A phenylalanine flanked by acidic residues marked the site where an antibody Fv was modelled against flagellar assembly factor FliW 1 of Desulfotalea psychrophila. All structures and outcomes here were computed, and none was measured in an assay.

Target sequence: MTSVKERVAAPSVNFEKILFFPEGIPGFEDFKEYRIFHKETNGLAIYWLESCDDAAVTFTLVAPDHYGLHYDFNLSDEEQTLLQAEEPMQLAIFLIVSKGEGQYAGLNANISGPIVINVQRQRALQKVLQQSRVLTTIIDQ

Starting Fv: VH: EVQLVQSGAEVKKPGSSVKVSCKASGYTFTSYYMHWVRQAPGQGLEWIGEIYPEYDYIKYNQKFKDRATLTVDKSTSTAYMELSSLRSEDTAVYYCARKDRGKTPLAFDVWGQGTLVTVSS VL: DIQMTQSPSSVSASVGDRVTITCKASQSILSYLAWYQQKPGKSPKLLIYKAGNLASGVPSRFSDSGSGTDFTLTISSLQPEDFATYFCQQVLSSPRTFGGGTKVEIK

In silico complex, binder last:
Amino acid sequence: MTSVKERVAAPSVNFEKILFFPEGIPGFEDFKEYRIFHKETNGLAIYWLESCDDAAVTFTLVAPDHYGLHYDFNLSDEEQTLLQAEEPMQLAIFLIVSKGEGQYAGLNANISGPIVINVQRQRALQKVLQQSRVLTTIIDQ
Amino acid sequence: EVQLVQSGAEVKKPGSSVKVSCKASGYTFTSYYMHWVRQAPGQGLEWIGEIYPEYDYIKYNQKFKDRATLTVDKSTSTAYMELSSLRSEDTAVYYCARKDRGKTPLAFDVWGQGTLVTVSS
Amino acid sequence: DIQMTQSPSSVSASVGDRVTITCKASQSILSYLAWYQQKPGKSPKLLIYKAGNLASGVPSRFSDSGSGTDFTLTISSLQPEDFATYFCQQVLSSPRTFGGGTKVEIK
């Protein structure tokens, strides 16, 4: 079982290559190929994960460090196989965001369901963290 | 210009295996899923499975998981479907089909001409 | 698995008639449906992809409607070349599943 640590910044992802999700993303399991795009303004980066099968299937992503989050979870043997994990493993982690309400104006992040990318192999999955709620730290404080 | 050309008709005995080929041309073979579908005489279409050569990804319809094998030869741009332990109900036309990711995404935009496999004693 | 139920199984119609074929999914497939035409002895030909979108070269007399679970293919004015069997296919999930087909016969 391999412990995951955030080691690779989002710019290390190869934006010219397709990301392959062997199991898709929950709710869209047969959509397995995605392109990732980004726009950066004043140090805040927003990313888009767009299906190669249908551009209407698009997820907005942010890096977890913009919320002061660091992930330290284990990948199962199945997850390591899906990601084609290698030593040393280079992972990028993203959070799916949606339009927010309440204390976080603008964006709510799905902190219990990070997108995990093996940047060496361009393979990815959404890992569901069933028992964790990670407290969000406001980055601007 | 995109074409899928399949191997010729085969007559097989029960219990044997058949391997149908599908040679692709006119596109980047490894960048598209290849699907396999069969059609028994006078019947509808039944999905067998899919293979994506770029990522060595294969998925089978559960009905065929124990008898079907999908492979590719990237150097010749050829996909193969092998069905073992043949029975009379496996008599059908077998098609390869490309899943499009461009103008008609998700749909099977190009089909092979079909390969009739007849299973009889 | 998502079951696709297609009706009627056959229809006899005259040139110029409006023909309607229905396809029902056992659960929502949103708009992820394709339609194919198959003439005797030939492989299927794509007519409509992602419900509502005609494939290139398909005459405008073909259209479809619906979303969720209930879908309809319409041929607004049947032509002699439209004699064929028509299949719907859900394109949302694996296994890919097809309707049972509708044979359109010209009187």

Binder residues carry H: or L: for the heavy or light chain, each numbered sequentially; target residues have no prefix. Initially, that phenylalanine, Phe31, lay against H:Leu106, L:Tyr32 and L:Leu92. Around it, salt bridges joined L:Arg96 to Asp30, H:Arg101 to Glu33 and L:Lys50 to Asp54, while CDR-H2 tyrosines covered Phe20. Each variant was built from and compared with the best design so far, called the working design.

## Variant 1

The H:p.Gly102Asn/H:p.Pro105Ala/L:p.Ser94Asp variant was predicted to leave the Fv far less able to bind. In CDR-H3, H:Gly102 had made no stable contact and H:Pro105 had grazed Asp53; in CDR-L3, L:Ser94 had hydrogen-bonded to Asp30. The variant could not be placed reliably, so its contacts offered no explanation. The starting design was retained.

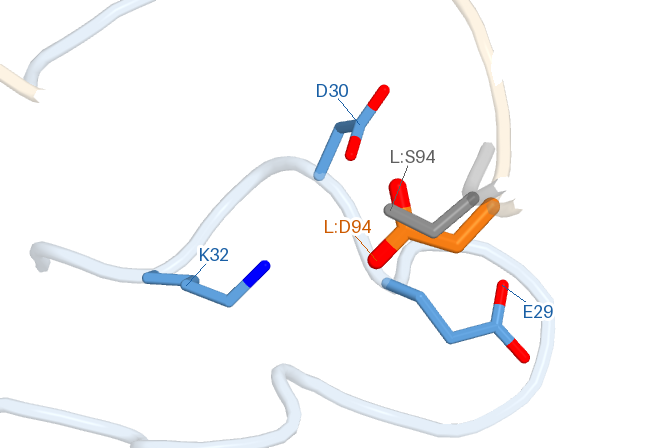
L:p.Ser94Asp near Glu29, Asp30 and Lys32, with the previous binder overlaid on the new pose (old side chain gray, new orange, target residues blue). Each close-up shows one of several predicted models, with close polar atoms joined by dashes; the text goes by what most predictions agree on, which may be fewer bonds.

## Variant 2

Following H:p.Phe29Asp/H:p.Gly102Asn/H:p.Pro105Ala, the Fv was predicted to bind far more strongly, and it became the working design. H:Asn102 formed a main-chain hydrogen bond with Cys52, H:Ala105 settled against Asp54, and H:Lys99 engaged Glu33 and Asp53, although H:Tyr52 lost contacts. Removing proline may have let CDR-H3 fit more closely. However, variant 1 shared both CDR-H3 mutations, so keeping L:Ser94 or adding H:Asp29 also mattered, even though that CDR-H1 position made no stable contact before or after.

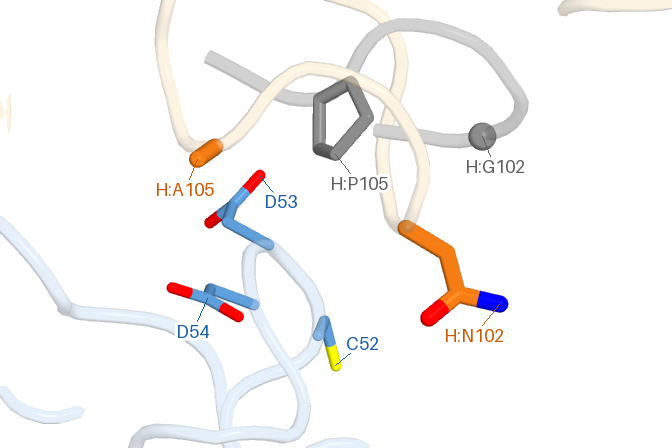
H:p.Gly102Asn/H:p.Pro105Ala beside Cys52, Asp53 and Asp54.

## Variant 3

With the working design as the baseline, H:p.Asn102Tyr/H:p.Leu106Arg/L:p.Arg96Asn kept predicted affinity about level and was not adopted. H:Arg106 preserved leucine's packing and added salt bridges to Asp30 and Asp53, while L:Asn96 gave up the light chain's bridge to Asp30. H:Tyr102 traded the Cys52 bond for contact with Arg35. These gains and losses may have cancelled.

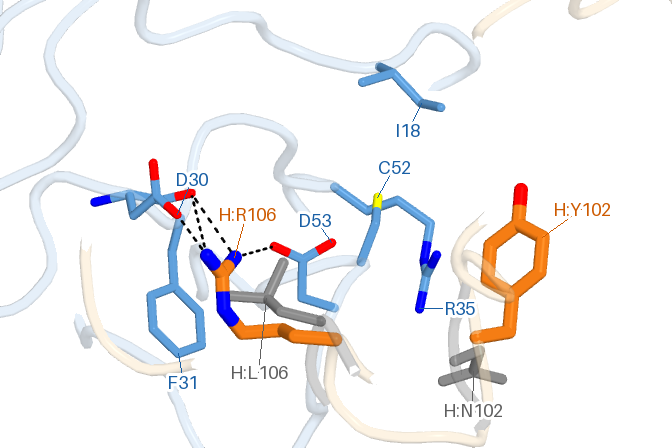
H:p.Asn102Tyr/H:p.Leu106Arg among Asp30, Phe31, Arg35, Cys52 and Asp53.

## Variant 4

Variant H:p.Lys99Arg/H:p.Asp100Ile/H:p.Asn102Arg was computed to be roughly affinity-preserving and was set aside. H:Arg99 bridged Glu33 and Asp53 as lysine had, and H:Ile100, like the aspartate, lacked a lasting contact. H:Arg102 kept the Cys52 bond and paired with target Glu50, but nearby Arg35 may have offset that attraction.

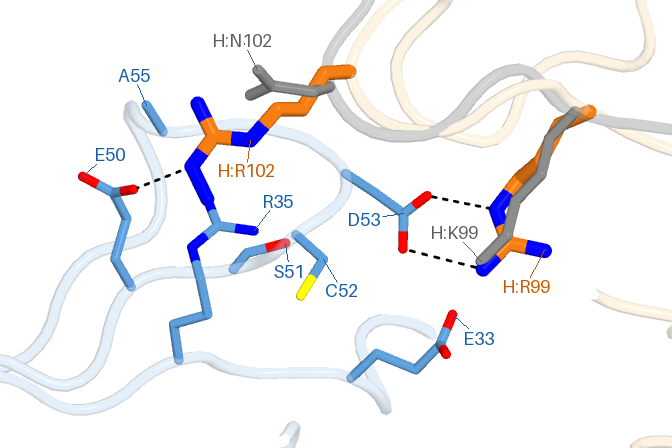
H:p.Lys99Arg/H:p.Asn102Arg with target Glu33, Arg35, Glu50, Cys52 and Asp53.

## Variant 5

The H:p.Asp100Glu/L:p.Ser94Asp/L:p.Arg96Lys variant was expected to leave the Fv slightly better able to bind, and was carried forward. L:Asp94 gained a salt bridge to Lys32, though it sat near the like-charged Asp30. L:Lys96 maintained the Asp30 bridge and added packing, H:Glu100 brushed Asp53, and L:Leu92 gained a main-chain bond to Glu29. Since L:Asp94 had also appeared in variant 1, its effect probably depended on context.

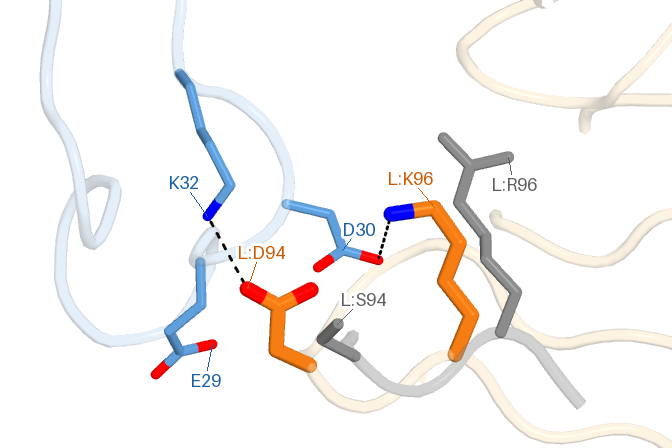
L:p.Ser94Asp/L:p.Arg96Lys facing Glu29, Asp30 and Lys32.

## Variant 6

Following L:p.Leu30Glu/L:p.Lys50Tyr/L:p.Asp94Lys, modelled binding was far weaker, and the working design stood. No dependable pose emerged. The mutations removed the leucine that had rested on Phe28, the CDR-L2 lysine paired with Asp54, and the aspartate paired with Lys32. Any of these losses could have contributed.

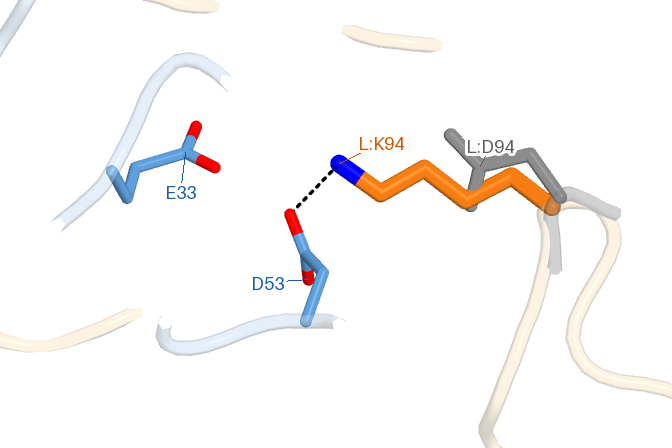
L:p.Asp94Lys near Glu33 and Asp53, with the previous binder superimposed on the new pose.

## Variant 7

Relative to the working design, H:p.Asn102Gly/H:p.Leu106Gly/L:p.Ser93Phe raised predicted affinity slightly, and all three mutations were kept. L:Phe93 lay against Gly27 and Glu29, offering more surface than serine, which had only skimmed that loop. H:Gly102 retained the Cys52 bond, which required no side chain. H:Gly106 surrendered leucine's packing on Asp30, Phe31 and Asp53, a loss the new aromatic contact may have outweighed.

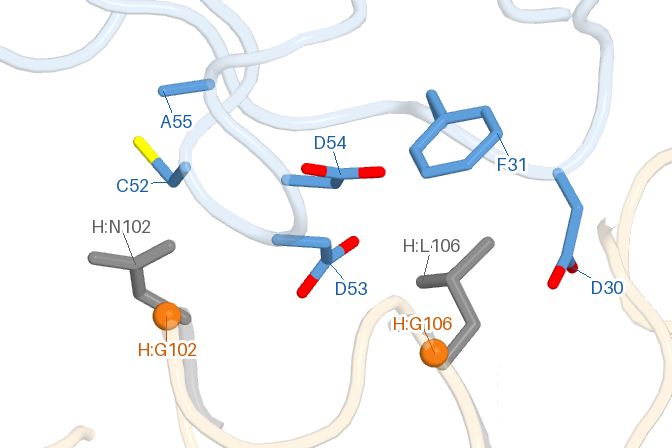
H:p.Asn102Gly/H:p.Leu106Gly beside Asp30, Phe31, Cys52 and Asp53.

## Variant 8

Variant H:p.Tyr55His/H:p.Arg101Phe/L:p.Asp94Arg was predicted to be strongly affinity-lowering and was discarded. H:Tyr55 had touched Phe20 and hydrogen-bonded to Glu33 and Arg123, while H:Arg101 had bridged Glu33. The new complex was too uncertain to interpret, but altering two partners of Glu33 and placing a positive charge by Lys32 were plausible costs.

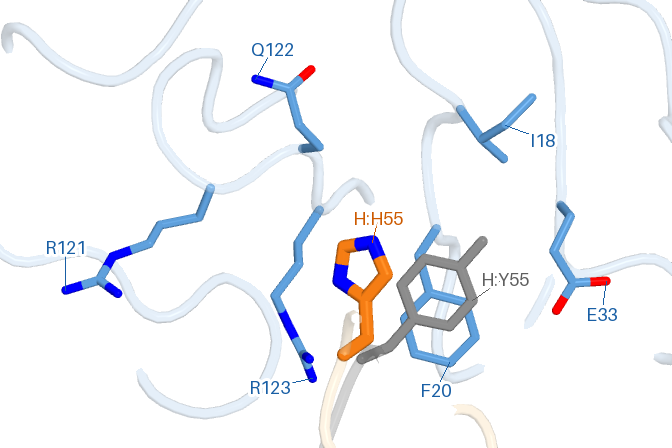
H:p.Tyr55His with Phe20, Glu33 and Arg123.

## Variant 9

The H:p.Gly102Leu/H:p.Ala105Arg/L:p.Phe93Ser variant was computed to leave the Fv much less able to bind, and was dropped. H:Leu102 touched Cys52 and Asp53 but lost the main-chain bond. H:Arg105 met Asp54, as alanine had, without forming a salt bridge, and L:Ser93 replaced aromatic packing with a hydrogen bond to Glu29. Neighbouring lysines also lost packing, suggesting that added bulk had disturbed the fit.

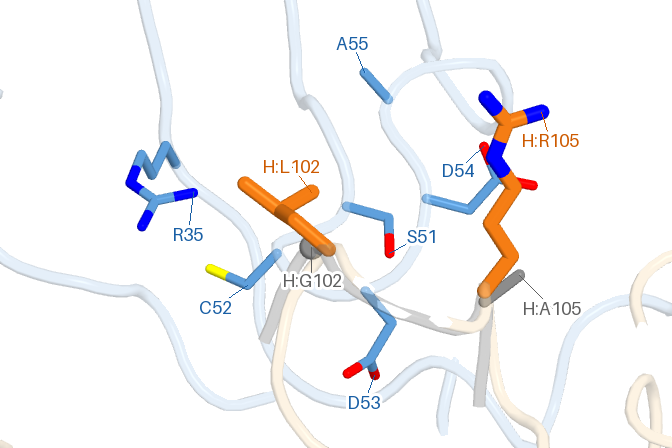
H:p.Gly102Leu/H:p.Ala105Arg alongside Cys52, Asp53 and Asp54.

## Variant 10

Following H:p.Tyr57Glu/L:p.Val91Thr/L:p.Phe93Ser, the Fv was expected to bind more weakly, so the working design remained. H:Glu57 still reached Phe20 and gained a bridge to Arg123, but lacked tyrosine's contacts with Pro22 and Lys32. L:Ser93 again exchanged packing for a hydrogen bond, and L:Thr91 was as peripheral as valine. Losing two aromatic surfaces, along with the bridge from H:Lys99 to Asp53, may have explained the decline.

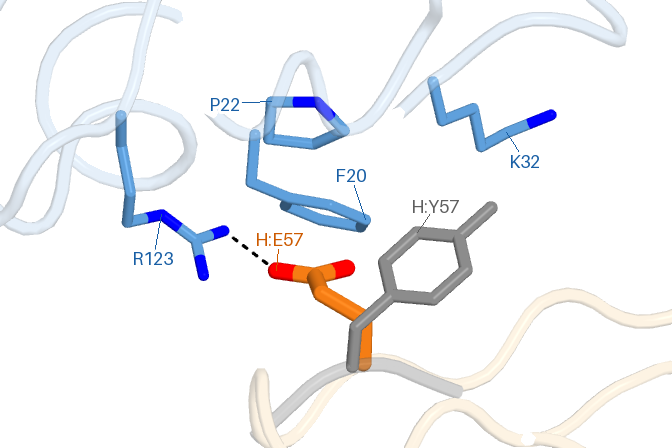
H:p.Tyr57Glu among Phe20, Pro22, Lys32 and Arg123.

## Variant 11

Against the working design, H:p.Gly102Lys/H:p.Ala105Tyr/L:p.Lys96His lowered predicted affinity sharply and was rejected. The replaced residues had contacted Cys52, Asp54 and Asp30, respectively; their successors could not be located with confidence. Tyrosine may have crowded Asp54, and histidine, mostly uncharged at neutral pH, would have been a poor substitute in a salt bridge.

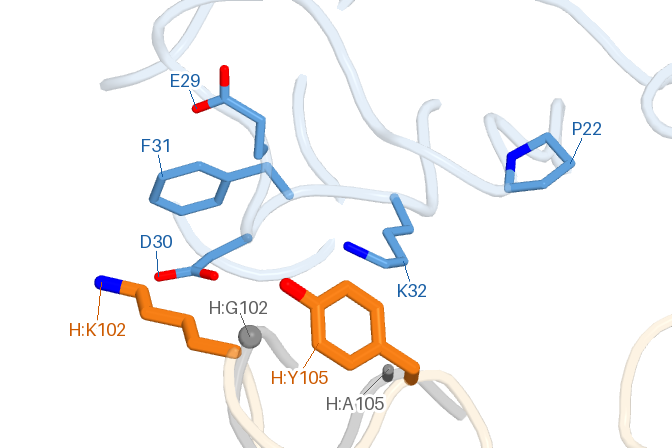
H:p.Gly102Lys/H:p.Ala105Tyr near Pro22, Asp30 and Phe31, with the previous binder overlaid on the new pose.

## Variant 12

Variant H:p.Gly102Asn/L:p.Lys50Phe/L:p.Lys96Arg was modelled as strongly affinity-lowering and was not kept. The Fv adopted a different pose: H:Asn102 met Asp72 and Asn74 instead of Cys52, L:Arg96 met His70 instead of Asp30, and L:Phe50 found no stable partner. Earlier working designs had accommodated H:Asn102 and L:Arg96, so losing the bridge from L:Lys50 to Asp54 was the likeliest cause, although it was never tested alone.

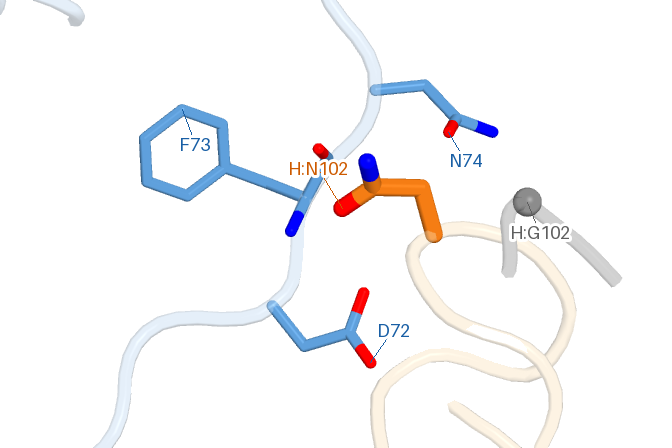
H:p.Gly102Asn near Asp72, Phe73 and Asn74, with the previous binder superimposed on the new pose.

## Variant 13

The H:p.Lys103His/L:p.Asp94Ser/L:p.Lys96Arg variant was predicted to leave the Fv about as able to bind, and the working design stood. H:His103 grazed Asp53 as lysine had, and L:Arg96 preserved the Asp30 bridge. L:Ser94 relinquished Lys32, which paired with H:Glu50 instead, perhaps compensating.

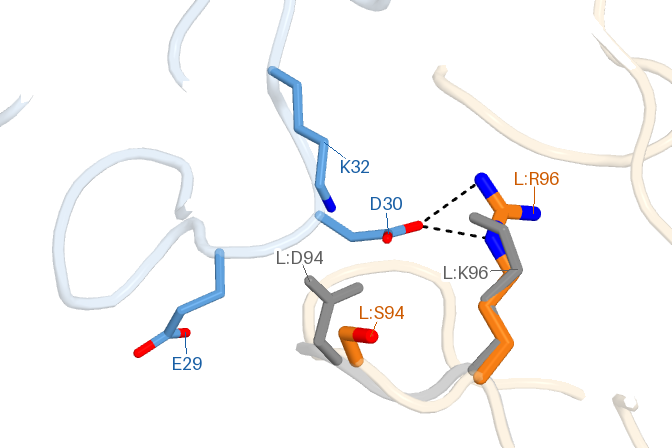
L:p.Asp94Ser/L:p.Lys96Arg opposite Glu29, Asp30 and Lys32.

## Variant 14

Following H:p.Gly106Leu/L:p.Phe93Ser/L:p.Asp94Ser, computed binding was about as strong as before, and these reversions were not adopted. H:Leu106 recovered its packing on Asp30, Phe31 and Asp53, and L:Ser94 hydrogen-bonded to Asp30. These contacts apparently balanced the loss of the L:Phe93 ring and the bridge to Lys32.

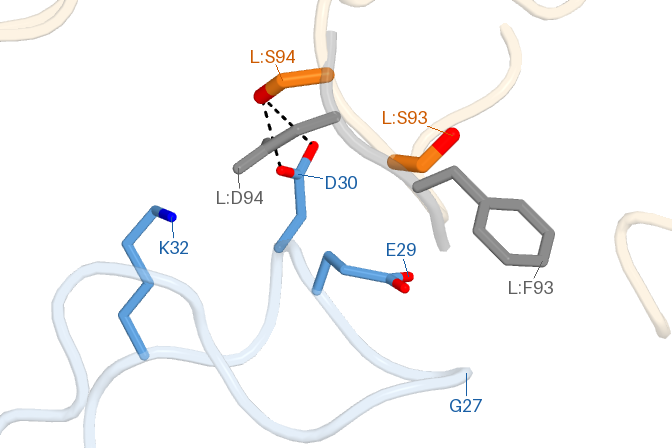
L:p.Phe93Ser/L:p.Asp94Ser beside Gly27, Glu29, Asp30 and Lys32.

## Variant 15

With the working design as the baseline, H:p.Arg101His/L:p.Tyr32Arg/L:p.Val91His lowered predicted affinity and was discarded. H:His101 reduced the Glu33 salt bridge to a hydrogen bond. In CDR-L1, L:Arg32 still touched Phe31 and now bridged Asp54, but lost tyrosine's packing on Asp54 and Val57. L:His91 remained marginal. Added positive charge seemingly could not repay those losses.

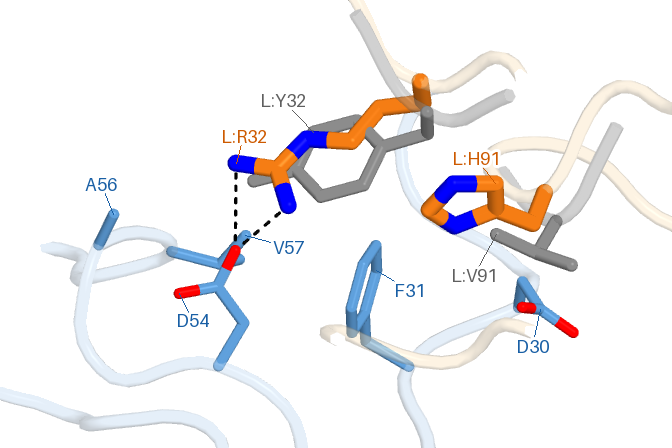
L:p.Tyr32Arg/L:p.Val91His with Asp30, Phe31, Asp54 and Val57.

## The resulting design

Variant 7 was the best overall, with far stronger predicted binding than the start and a moderately confident interface. It carried H:p.Phe29Asp/H:p.Asp100Glu/H:p.Pro105Ala/H:p.Leu106Gly and L:p.Ser93Phe/L:p.Ser94Asp/L:p.Arg96Lys.

Final sequence: VH: EVQLVQSGAEVKKPGSSVKVSCKASGYTDTSYYMHWVRQAPGQGLEWIGEIYPEYDYIKYNQKFKDRATLTVDKSTSTAYMELSSLRSEDTAVYYCARKERGKTAGAFDVWGQGTLVTVSS VL: DIQMTQSPSSVSASVGDRVTITCKASQSILSYLAWYQQKPGKSPKLLIYKAGNLASGVPSRFSDSGSGTDFTLTISSLQPEDFATYFCQQVLFDPKTFGGGTKVEIK

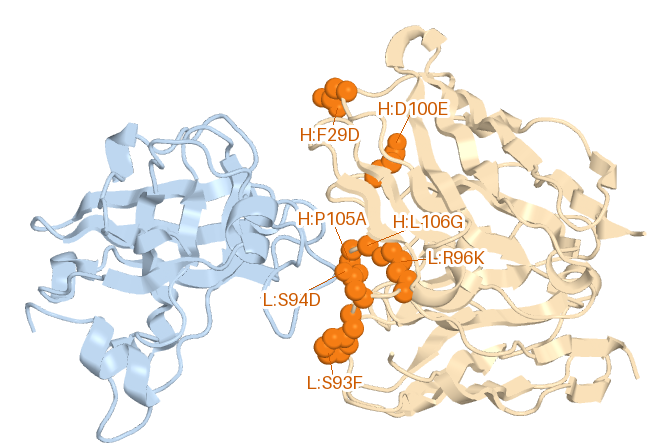
The final complex, with the target pale blue, the binder pale orange and side chains differing from the start as orange spheres.

Because mutations came in groups, preferences at single positions remained inferences. The predictions favored basic side chains matched to particular acids: L:Lys50 to Asp54, H:Arg101 to Glu33, and lysine or arginine at L:96 and H:99 to Asp30 and Asp53, respectively. They also favored aromatic packing, with H:Tyr55 and H:Tyr57 over Phe20 and L:Tyr32 over Phe31, supported by L:Leu30 and L:Leu92 against Phe28. CDR-H3 fared best with a small alanine at H:105 and a main chain able to reach Cys52 at H:102. Packing from L:Phe93 appeared useful when H:106 was glycine.

Designs fared worse in the predictions when they placed bulky residues at H:105, a positive charge at L:94 or an aromatic ring at L:50, or replaced H:Arg101, H:Tyr55, H:Tyr57 or L:Tyr32. Despite the site's acidity, extra positive charge brought no predicted gain; the models favored well-placed charge pairs with the surrounding aromatic contacts intact.